The target is a putative nucleic acid-binding protein from Coriobacteriia.

Target sequence: MVVMDCSAVIEMCRNTQKGRALRQLLLEGEQVMAPDLLKIELRNVVWKYRRAGHLSEKEASLWIQTALGVVDSFVPSDVNIDEAYAEAVLREHPVYDMLYATLARRHACCLFTLDKRLVTVCQEMGVNCIEEVAL

Starting antibody Fv, numbered sequentially along each chain: VH: EVQLVQSGAEVKKPGSSVKVSCKASGYFLFPSYIHWVRQAPGQGLEWIGYINDQLDSLKYAQKFQGRVTLTSDKSTSTAYMELSSLRSEDTAVYYCARLFPLLGALDVWGQGTTVTVSS VL: DIQMTQSPSSLSASVGDRVTITCRASEHIDIFLSWYQQKPGKVPKLLIYNANKLEEGVPSRFSGSGSGTDFTLTISSLQPEDVATYYCQHYWNRTLTFGQGTRLEIK

Modelled complex:
């Protein structure tokens, strides 16, 4: 089981070494978990690019549906929001990122993210947080 | 790994047509936009247009409107660019490339196809 | 239509120099700018997207900055293999627009 943030889910759609490695985890049957915050974050990303004219309405809907389909289980944010807030205060880091980090910690699993600041904060928290898979 | 492999070099006479192929191989998780870009000798990059037949979407640059036709064959994962009424100014390397919409960038490029238009 | 103007058109620098190339958009384009490297005889290669995001496999001496209308590609310490033409690119309403290119050579 792994936790993925929005950056990791989007990277799986790329032809990078990181994207290919993440897709390989899915093909090997690895379960993907995320806070339900991901549903909001992904829509905000797609909305930004739709405003920029990169996507039509039909295309935006397809991208959202496909990317959300990567996640096997969404965890309601109220499950770990208090822990995430405490960590955000302690580490002076946004609560949004701490939702992902504390979820991964609760399940003793990896968090995958392309956000290097988050990787650094996770090291301080003792969370196994990596931006790539070695395959 | 996603790759784009283009057809070989072509030598054409003025007034004729050329059709360049671009075969995609590898795993695609999302529908892909295939853009066409050309580069005349010693010149910069010039956008021609794009096709995405999974979404029935295509667009041509104004300069090429009426002379270019972009098509694709889903069964072979191959996109085609046909340019008609060729002139010496159309001598260029023609590239296909995959655009990833959530970057607005061409992250996978074909090897290029040299088209030479001479009498 | 948005125009992308690069400066300088060509540049000669020594190995180890800090090199800066600029790209100006005729309208505000937020962060939606990419940089490409094209080495002599090679196909273009994506270096940077979204103004400052480094593509996988690109050396860390490359960086991008800017937003709005003014953007910069920086090579912190020029290497011999960085001889290339560099292009900025904007994508909007499914239309690609390229800058005219900056040719970089070693003195």
């Amino acid at each position: 089981m792994v936790v993925m943030d929005c950056s990791a889910v989007i990277e799986m759609c790329r032809n990078t070494q990181k994207g290919r490695a993440l897709r390989q985890l899915l093909l090997e049957g690895e379960q993907v978990m995320a806070p339900d915050l991901l549903k909001i974050e992904l829509r905000n990303v797609v909305w930004k690019y739709r405003r920029a004219g990169h996507l039509s309405e039909k295309e935006a809907s397809l991208w959202i549906q496909t990317a959300l389909g990567v996640v096997d289980s969404f965890v309601p944010s109220d499950v770990n929001i208090d822990e995430a807030y405490a960590e955000a205060v302690l580490r002076e880091h946004p609560v949004y990122d701490m939702l992902y980090a504390t979820l991964a910690r609760r399940h003793a699993c990896c968090l995958f993210t392309l956000d290097k600041r988050l990787v650094t904060v996770c090291q301080e928290m003792g969370v196994n947080c990596i931006e790539e898979v070695a395959l | 790994e996603v790759q784009l492999v283009q057809s070989g070099a072509e030598v054409k006479k003025p007034g004729s047509s050329v059709k360049v192929s671009c075969k995609a191989s590898g795993y695609f998780l999302f529908p892909s936009y295939i853009h066409w870009v050309r580069q005349a000798p010693g010149q910069g990059l010039e956008w021609i247009g794009y096709i995405n037949d999974q979404l029935d979407s295509l667009k041509y640059a104004q300069k090429f409107q009426g002379r270019v036709t972009l098509t694709s064959d889903k069964s072979t994962s191959t996109a085609y660019m046909e340019l008609s009424s060729l002139r010496s100014e159309d001598t260029a390397v023609y590239y296909c490339a995959r655009l990833f919409p959530l970057l607005g960038a061409l992250d996978v490029w074909g090897q290029g196809t040299t088209v030479t238009v001479s009498s | 239509d948005i125009q992308m103007t690069q400066s300088p058109s060509s540049l000669s620098a020594s190995v180890g120099d800090r090199v800066t190339i600029t790209c100006r958009a005729s309208e505000h384009i937020d962060i939606f700018l990419s940089w490409y490297q094209q080495k002599p005889g090679k196909v273009p290669k994506l270096l940077i997207y979204n103004a400052n995001k480094l593509e996988e496999g690109v050396p860390s001496r490359f960086s991008g900055s800017g937003s709005g209308t003014d953007f910069t590609l920086t090579i912190s310490s020029l290497q011999p293999e960085d001889v290339a033409t560099y292009y900025c690119q904007h994508y909007w309403n499914r239309t690609l627009t390229f800058g005219q290119g900056t040719r970089l050579e070693i003195k």

All structures and binding effects described here were computed, not measured.

The first variant made the swap heavy L55N in CDR-H2, where the leucine lay against target Glu59 and Leu62. On a quick pass, the prediction seemed binding-neutral, and the starting design remained the parent. The asparagine only grazed Glu59, while heavy Asn52 gained a hydrogen bond to it, which may have offset the lost packing.

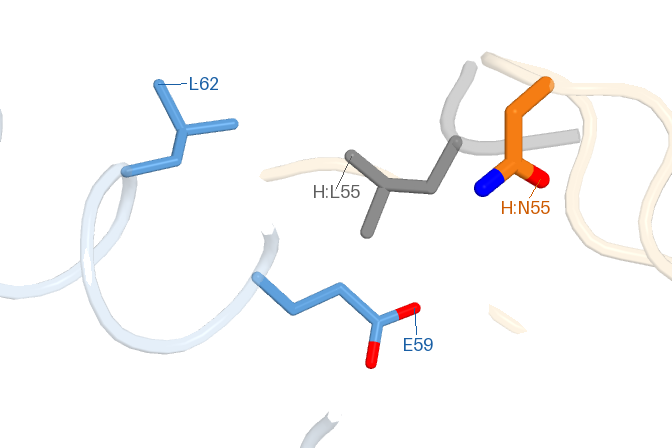
Heavy L55N, with the old side chain in gray, the new one in orange, and target Glu59 and Leu62 in blue. Dashes in these pictures mark polar contacts in a single prediction; the text counts only contacts that most of the models share.

Light E56D shortened a CDR-L2 glutamate that touched target Thr16 and Gln17 and hydrogen-bonded to the backbone of Gln17 and Lys18. Scoring suggested poorer binding, so the swap was dropped. The aspartate formed a salt bridge with Lys18 but lost the backbone bonds and sat near the like charge of target Glu132. Heavy Leu29 also left target Met12 and Arg23. Keeping the charge apparently could not replace glutamate's reach.

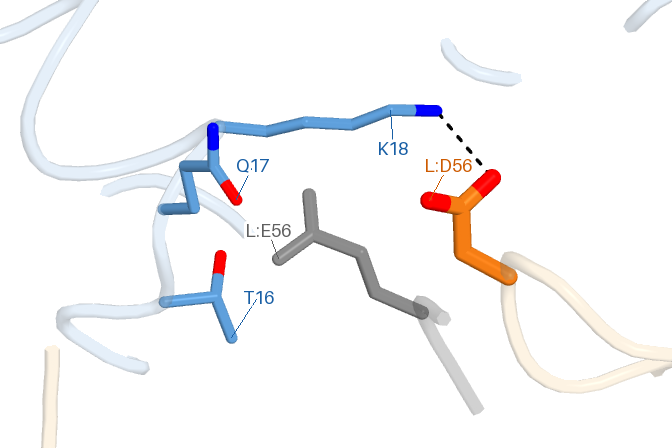
Light E56D beside target Thr16, Gln17 and Lys18.

Heavy D107L replaced a CDR-H3 aspartate that formed a salt bridge with target Arg14. Set against the parent, its predicted binding was far inferior. The complex could not be modelled reliably, leaving no new contacts to inspect. A plausible cause was that leucine, though similar in shape, offered the arginine no countercharge.

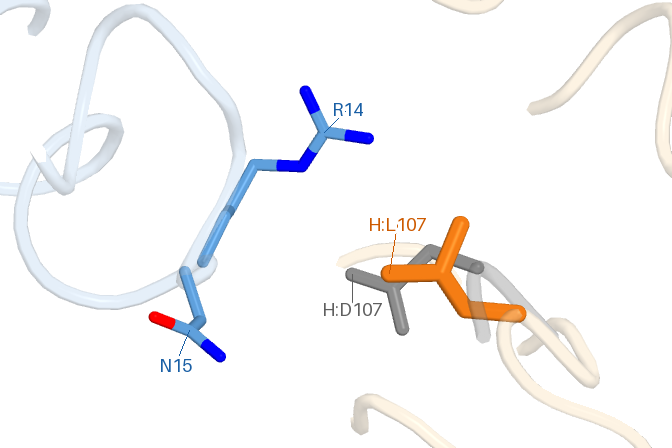
Heavy D107L beside target Arg14 and Asn15.

The next variant paired heavy Y27D with heavy L102V. Tyr27 in CDR-H1 rested on target Arg23, while Leu102 in CDR-H3 touched target Ile10 and Tyr49 and bonded to the latter through its backbone. If the binder took both swaps, the complex was predicted to form far less readily. No dependable structure emerged, and neither swap could be blamed alone. Placing an acid near Arg23 was evidently not enough to make up for shrinking both side chains.

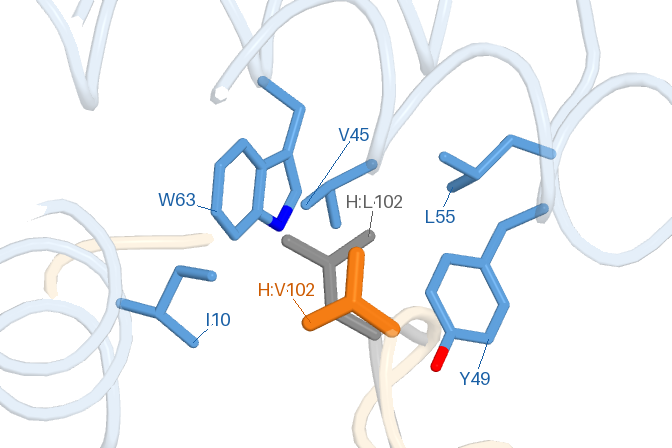
Heavy L102V among target Ile10, Val45, Tyr49, Leu55 and Trp63.

Heavy D107E lengthened the acid paired with target Arg14 by one methylene. This variant was expected to bind far more tightly than the parent, and it became the new parent. Glu107 kept the salt bridge and also reached target Asn15, lying against it and hydrogen-bonding to its backbone. Nearby, the backbone of heavy Leu102 gave up its bond to target Tyr49 and took over the one to target His54 from heavy Pro101. Together with the leucine result, this suggested that the position needed a negative charge and rewarded extra reach.

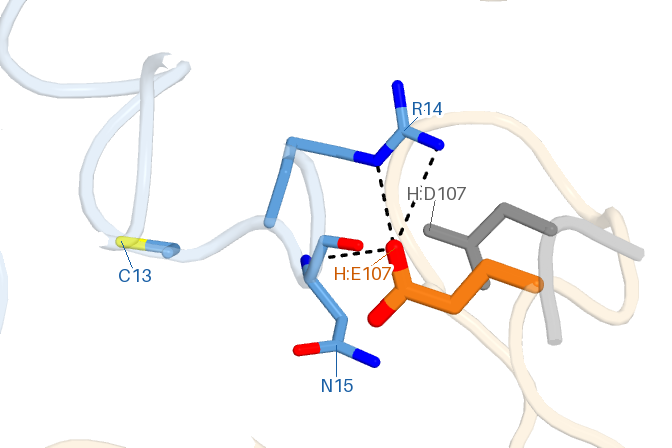
Heavy D107E beside target Cys13, Arg14 and Asn15.

Heavy G104P changed a CDR-H3 glycine that only brushed target His54. With this swap, computed affinity fell steeply. The proline pressed against target Tyr49 and His54, but heavy Leu102 lost target Ile10 and switched its backbone bond from His54 back to Tyr49. Light Glu56 also lost its bond to target Lys18. Proline restricts the backbone, and it probably denied the loop a shape that glycine allowed.

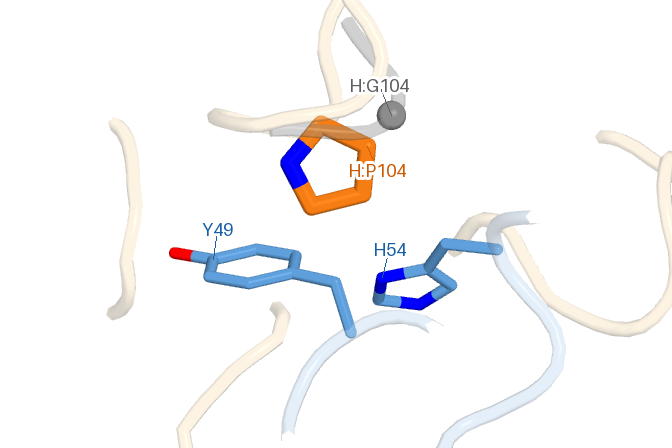
Heavy G104P beside target Tyr49 and His54.

Heavy F30S and heavy F100L together removed two aromatic rings. Phe30 had contacted target Cys13, Trp63, Thr66 and Ala67, and Phe100 had contacted target Ile10, Cys13, Arg14 and Trp63. At first look, the pair seemed to hurt predicted binding badly. Ser30 kept only Trp63, Leu100 kept only Cys13 and Arg14, and heavy Leu102 again slipped off Ile10. The smaller side chains likely left this mostly hydrophobic patch poorly covered, though each swap's share was unknown.

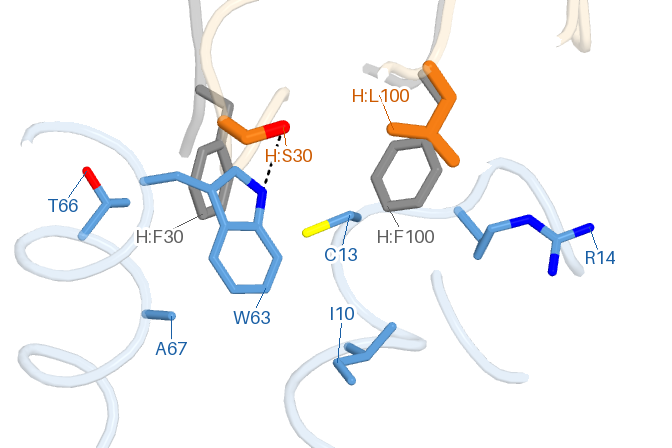
Heavy F100L and F30S among target Ile10, Cys13, Arg14, Trp63, Thr66 and Ala67.

Heavy P31M and heavy P101T replaced prolines that touched target Leu62 and Leu55, respectively. Scoring suggested essentially unchanged binding, and the parent was retained. Each new residue kept its predecessor's partner, and heavy Leu103 picked up target Tyr49. Neither proline ring appeared essential, at least in this combination.

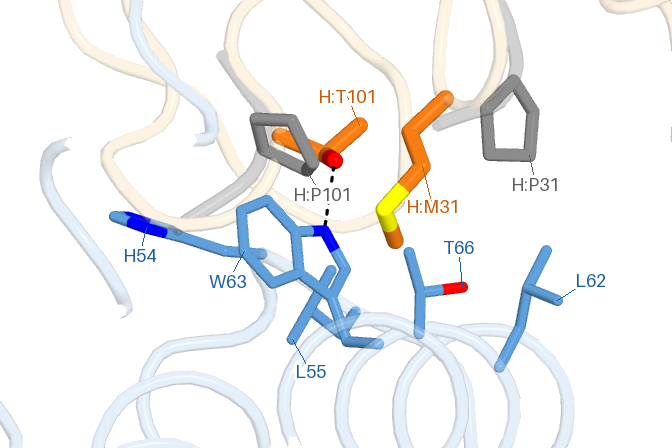
Heavy P101T and P31M near target His54, Leu55, Leu62, Trp63 and Thr66.

Heavy F100M came with light E56K. The phenylalanine sat among target Ile10, Cys13, Arg14 and Trp63, while the glutamate bonded to the backbone of target Gln17 and Lys18 and lay close to target Glu11. Compared with the parent, modelled binding was far inferior, and the binder could not be placed with any certainty. Lysine might have suited Glu11, but its side chain cannot accept hydrogen bonds and could repel Lys18. Methionine lacks the ring's broad face. Either swap, or both, could have been responsible.

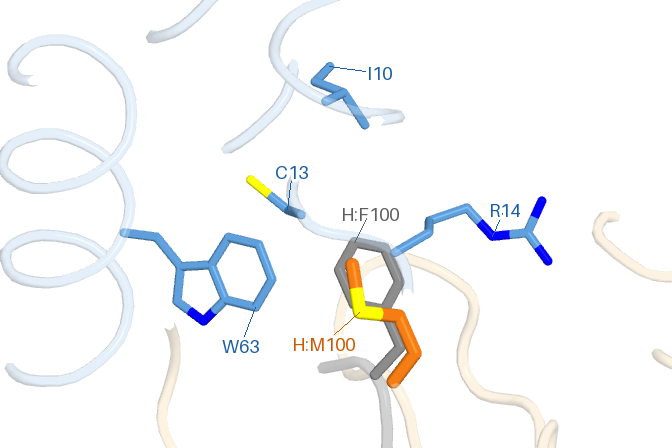
Heavy F100M among target Ile10, Cys13, Arg14 and Trp63.

Heavy F30L and heavy L102V trimmed two side chains while keeping them hydrophobic. Phe30 touched target Cys13, Trp63, Thr66 and Ala67, and Leu102 now touched target Ile10, Val46, Tyr49 and Trp63. With both swaps in the binder, the complex was predicted to form less readily. Leu30 lost Ala67, Val102 lost Ile10 and Val46, and heavy Phe100 came away from Trp63. Size and shape therefore seemed to matter here as well as hydrophobicity.

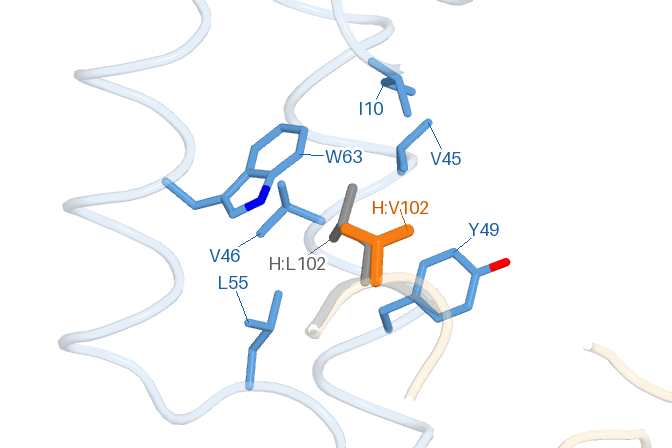
Heavy L102V among target Ile10, Val45, Val46, Tyr49, Leu55 and Trp63.

Heavy L103F and heavy A105V enlarged two CDR-H3 residues. Leu103 leaned on target Arg14, whereas Ala105 had no consistent target contact. The variant was expected to bind more tightly than the parent, and both swaps were carried forward. Phe103 spanned target Arg14 and Tyr49, and heavy Glu107 now also packed against Arg14. Val105 still made no lasting contact. The wider ring was the more visible explanation, but the valine could have helped by supporting the loop.

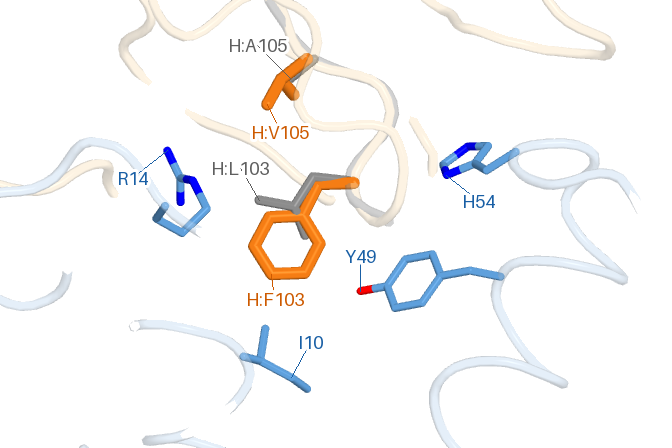
Heavy L103F and A105V with target Ile10, Arg14, Tyr49 and His54.

Heavy F103T exchanged that ring, which lay on target Arg14 and Tyr49, while light Y49D changed a framework tyrosine that skimmed Arg14. With these swaps, predicted affinity decreased, and the parent stood. Thr103 kept target Tyr49 but lost Arg14, and heavy Pro101 lost target Leu55. Light Asp49 found no steady partner on the target, so the variant probably gave up packing without gaining a salt bridge.

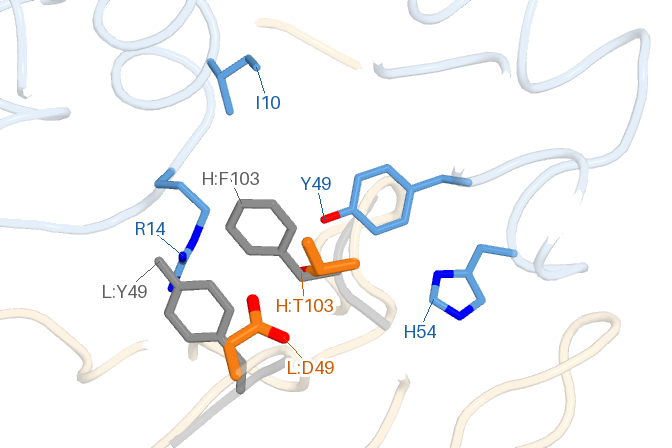
Heavy F103T and light Y49D with target Ile10, Arg14, Tyr49 and His54.

Heavy P101L replaced the proline resting on target Leu55, and light Y49F removed the hydroxyl from the tyrosine at the edge of target Arg14. On a quick pass, the pair seemed to help predicted binding, and it became the parent. Leu101 reached target Glu59 as well as Leu55, heavy Phe103 gained target Ile10, and light Phe49 remained marginal. Added CDR-H3 packing was a plausible cause, as the earlier Thr101 had reached only Leu55 in a neutral variant, but the swaps were not tested separately.

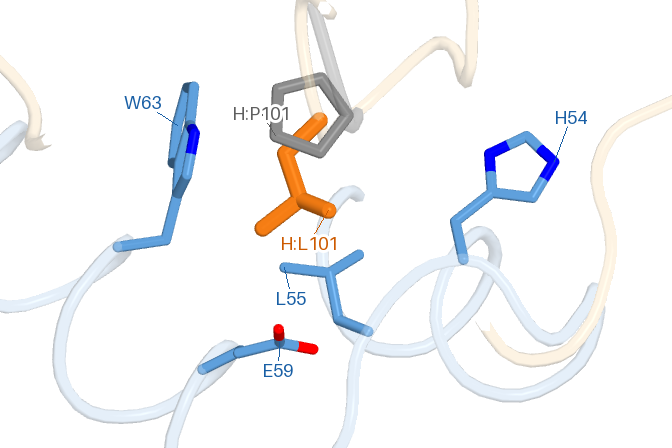
Heavy P101L near target His54, Leu55, Glu59 and Trp63.

Heavy F30Y and heavy V108T each introduced a hydroxyl. Phe30 lay against target Cys13, Trp63, Thr66 and Ala67, and Val108 against target Asn15. Scoring suggested about the same binding, so neither swap was kept. Tyr30 lost Thr66 and Ala67, Thr108 traded packing for a hydrogen bond to Asn15, and heavy Tyr27 gained target Leu27. The changes may have been individually mild or may have cancelled out.

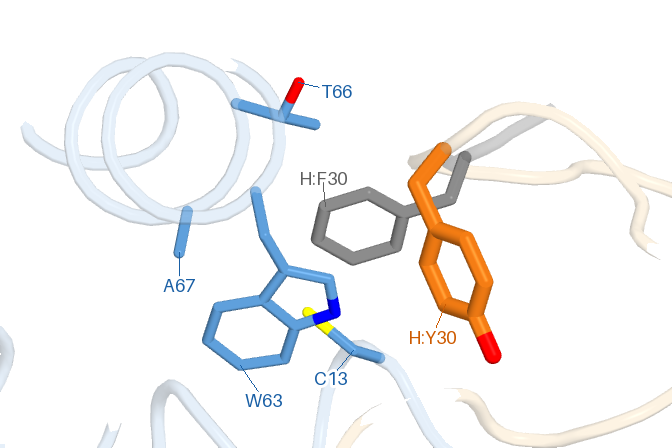
Heavy F30Y among target Cys13, Trp63, Thr66 and Ala67.

The best design carried heavy P101L, L103F, A105V and D107E with light Y49F. It was predicted to bind far better than the starting design, with a confidently modelled interface.

Final sequence: VH: EVQLVQSGAEVKKPGSSVKVSCKASGYFLFPSYIHWVRQAPGQGLEWIGYINDQLDSLKYAQKFQGRVTLTSDKSTSTAYMELSSLRSEDTAVYYCARLFLLFGVLEVWGQGTTVTVSS VL: DIQMTQSPSSLSASVGDRVTITCRASEHIDIFLSWYQQKPGKVPKLLIFNANKLEEGVPSRFSGSGSGTDFTLTISSLQPEDVATYYCQHYWNRTLTFGQGTRLEIK

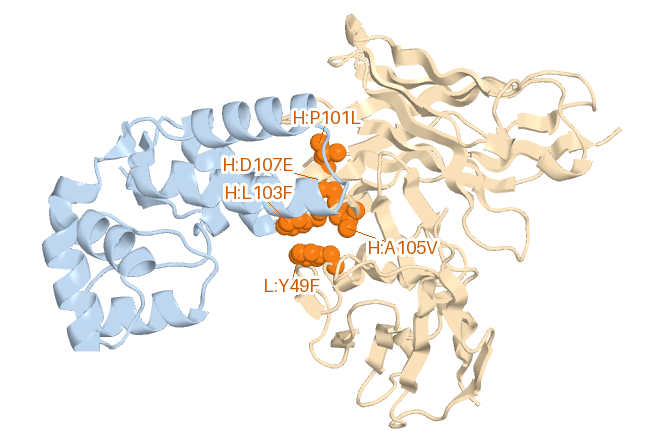
The whole final complex, with the target in pale blue, the binder in pale orange, and side chains that differ from the start as orange spheres.

Overall, the predictions favored bulky hydrophobic side chains over target Ile10, Cys13, Tyr49 and Trp63: an aromatic ring at heavy 30, phenylalanine at heavy 100 and 103, and leucine at heavy 102, with another leucine at heavy 101 reaching target Leu55 and Glu59. These preferences came from paired swaps. The clearest single gain was glutamate at heavy 107, which engaged both target Arg14 and Asn15. Single swaps also favored glutamate over aspartate at light 56 and glycine over proline at heavy 104. Polar links from light Glu55 to target Arg14, light Asn50 to target Tyr49, and heavy Tyr33 to target Glu59 remained in the final model but were untested.

Heavy 31, 55 and 108 appeared more tolerant. The predictions argued against shrinking the central hydrophobic residues, removing the charge at heavy 107, stiffening the loop at heavy 104, or giving up established packing and backbone hydrogen bonds for a possible new charge pair.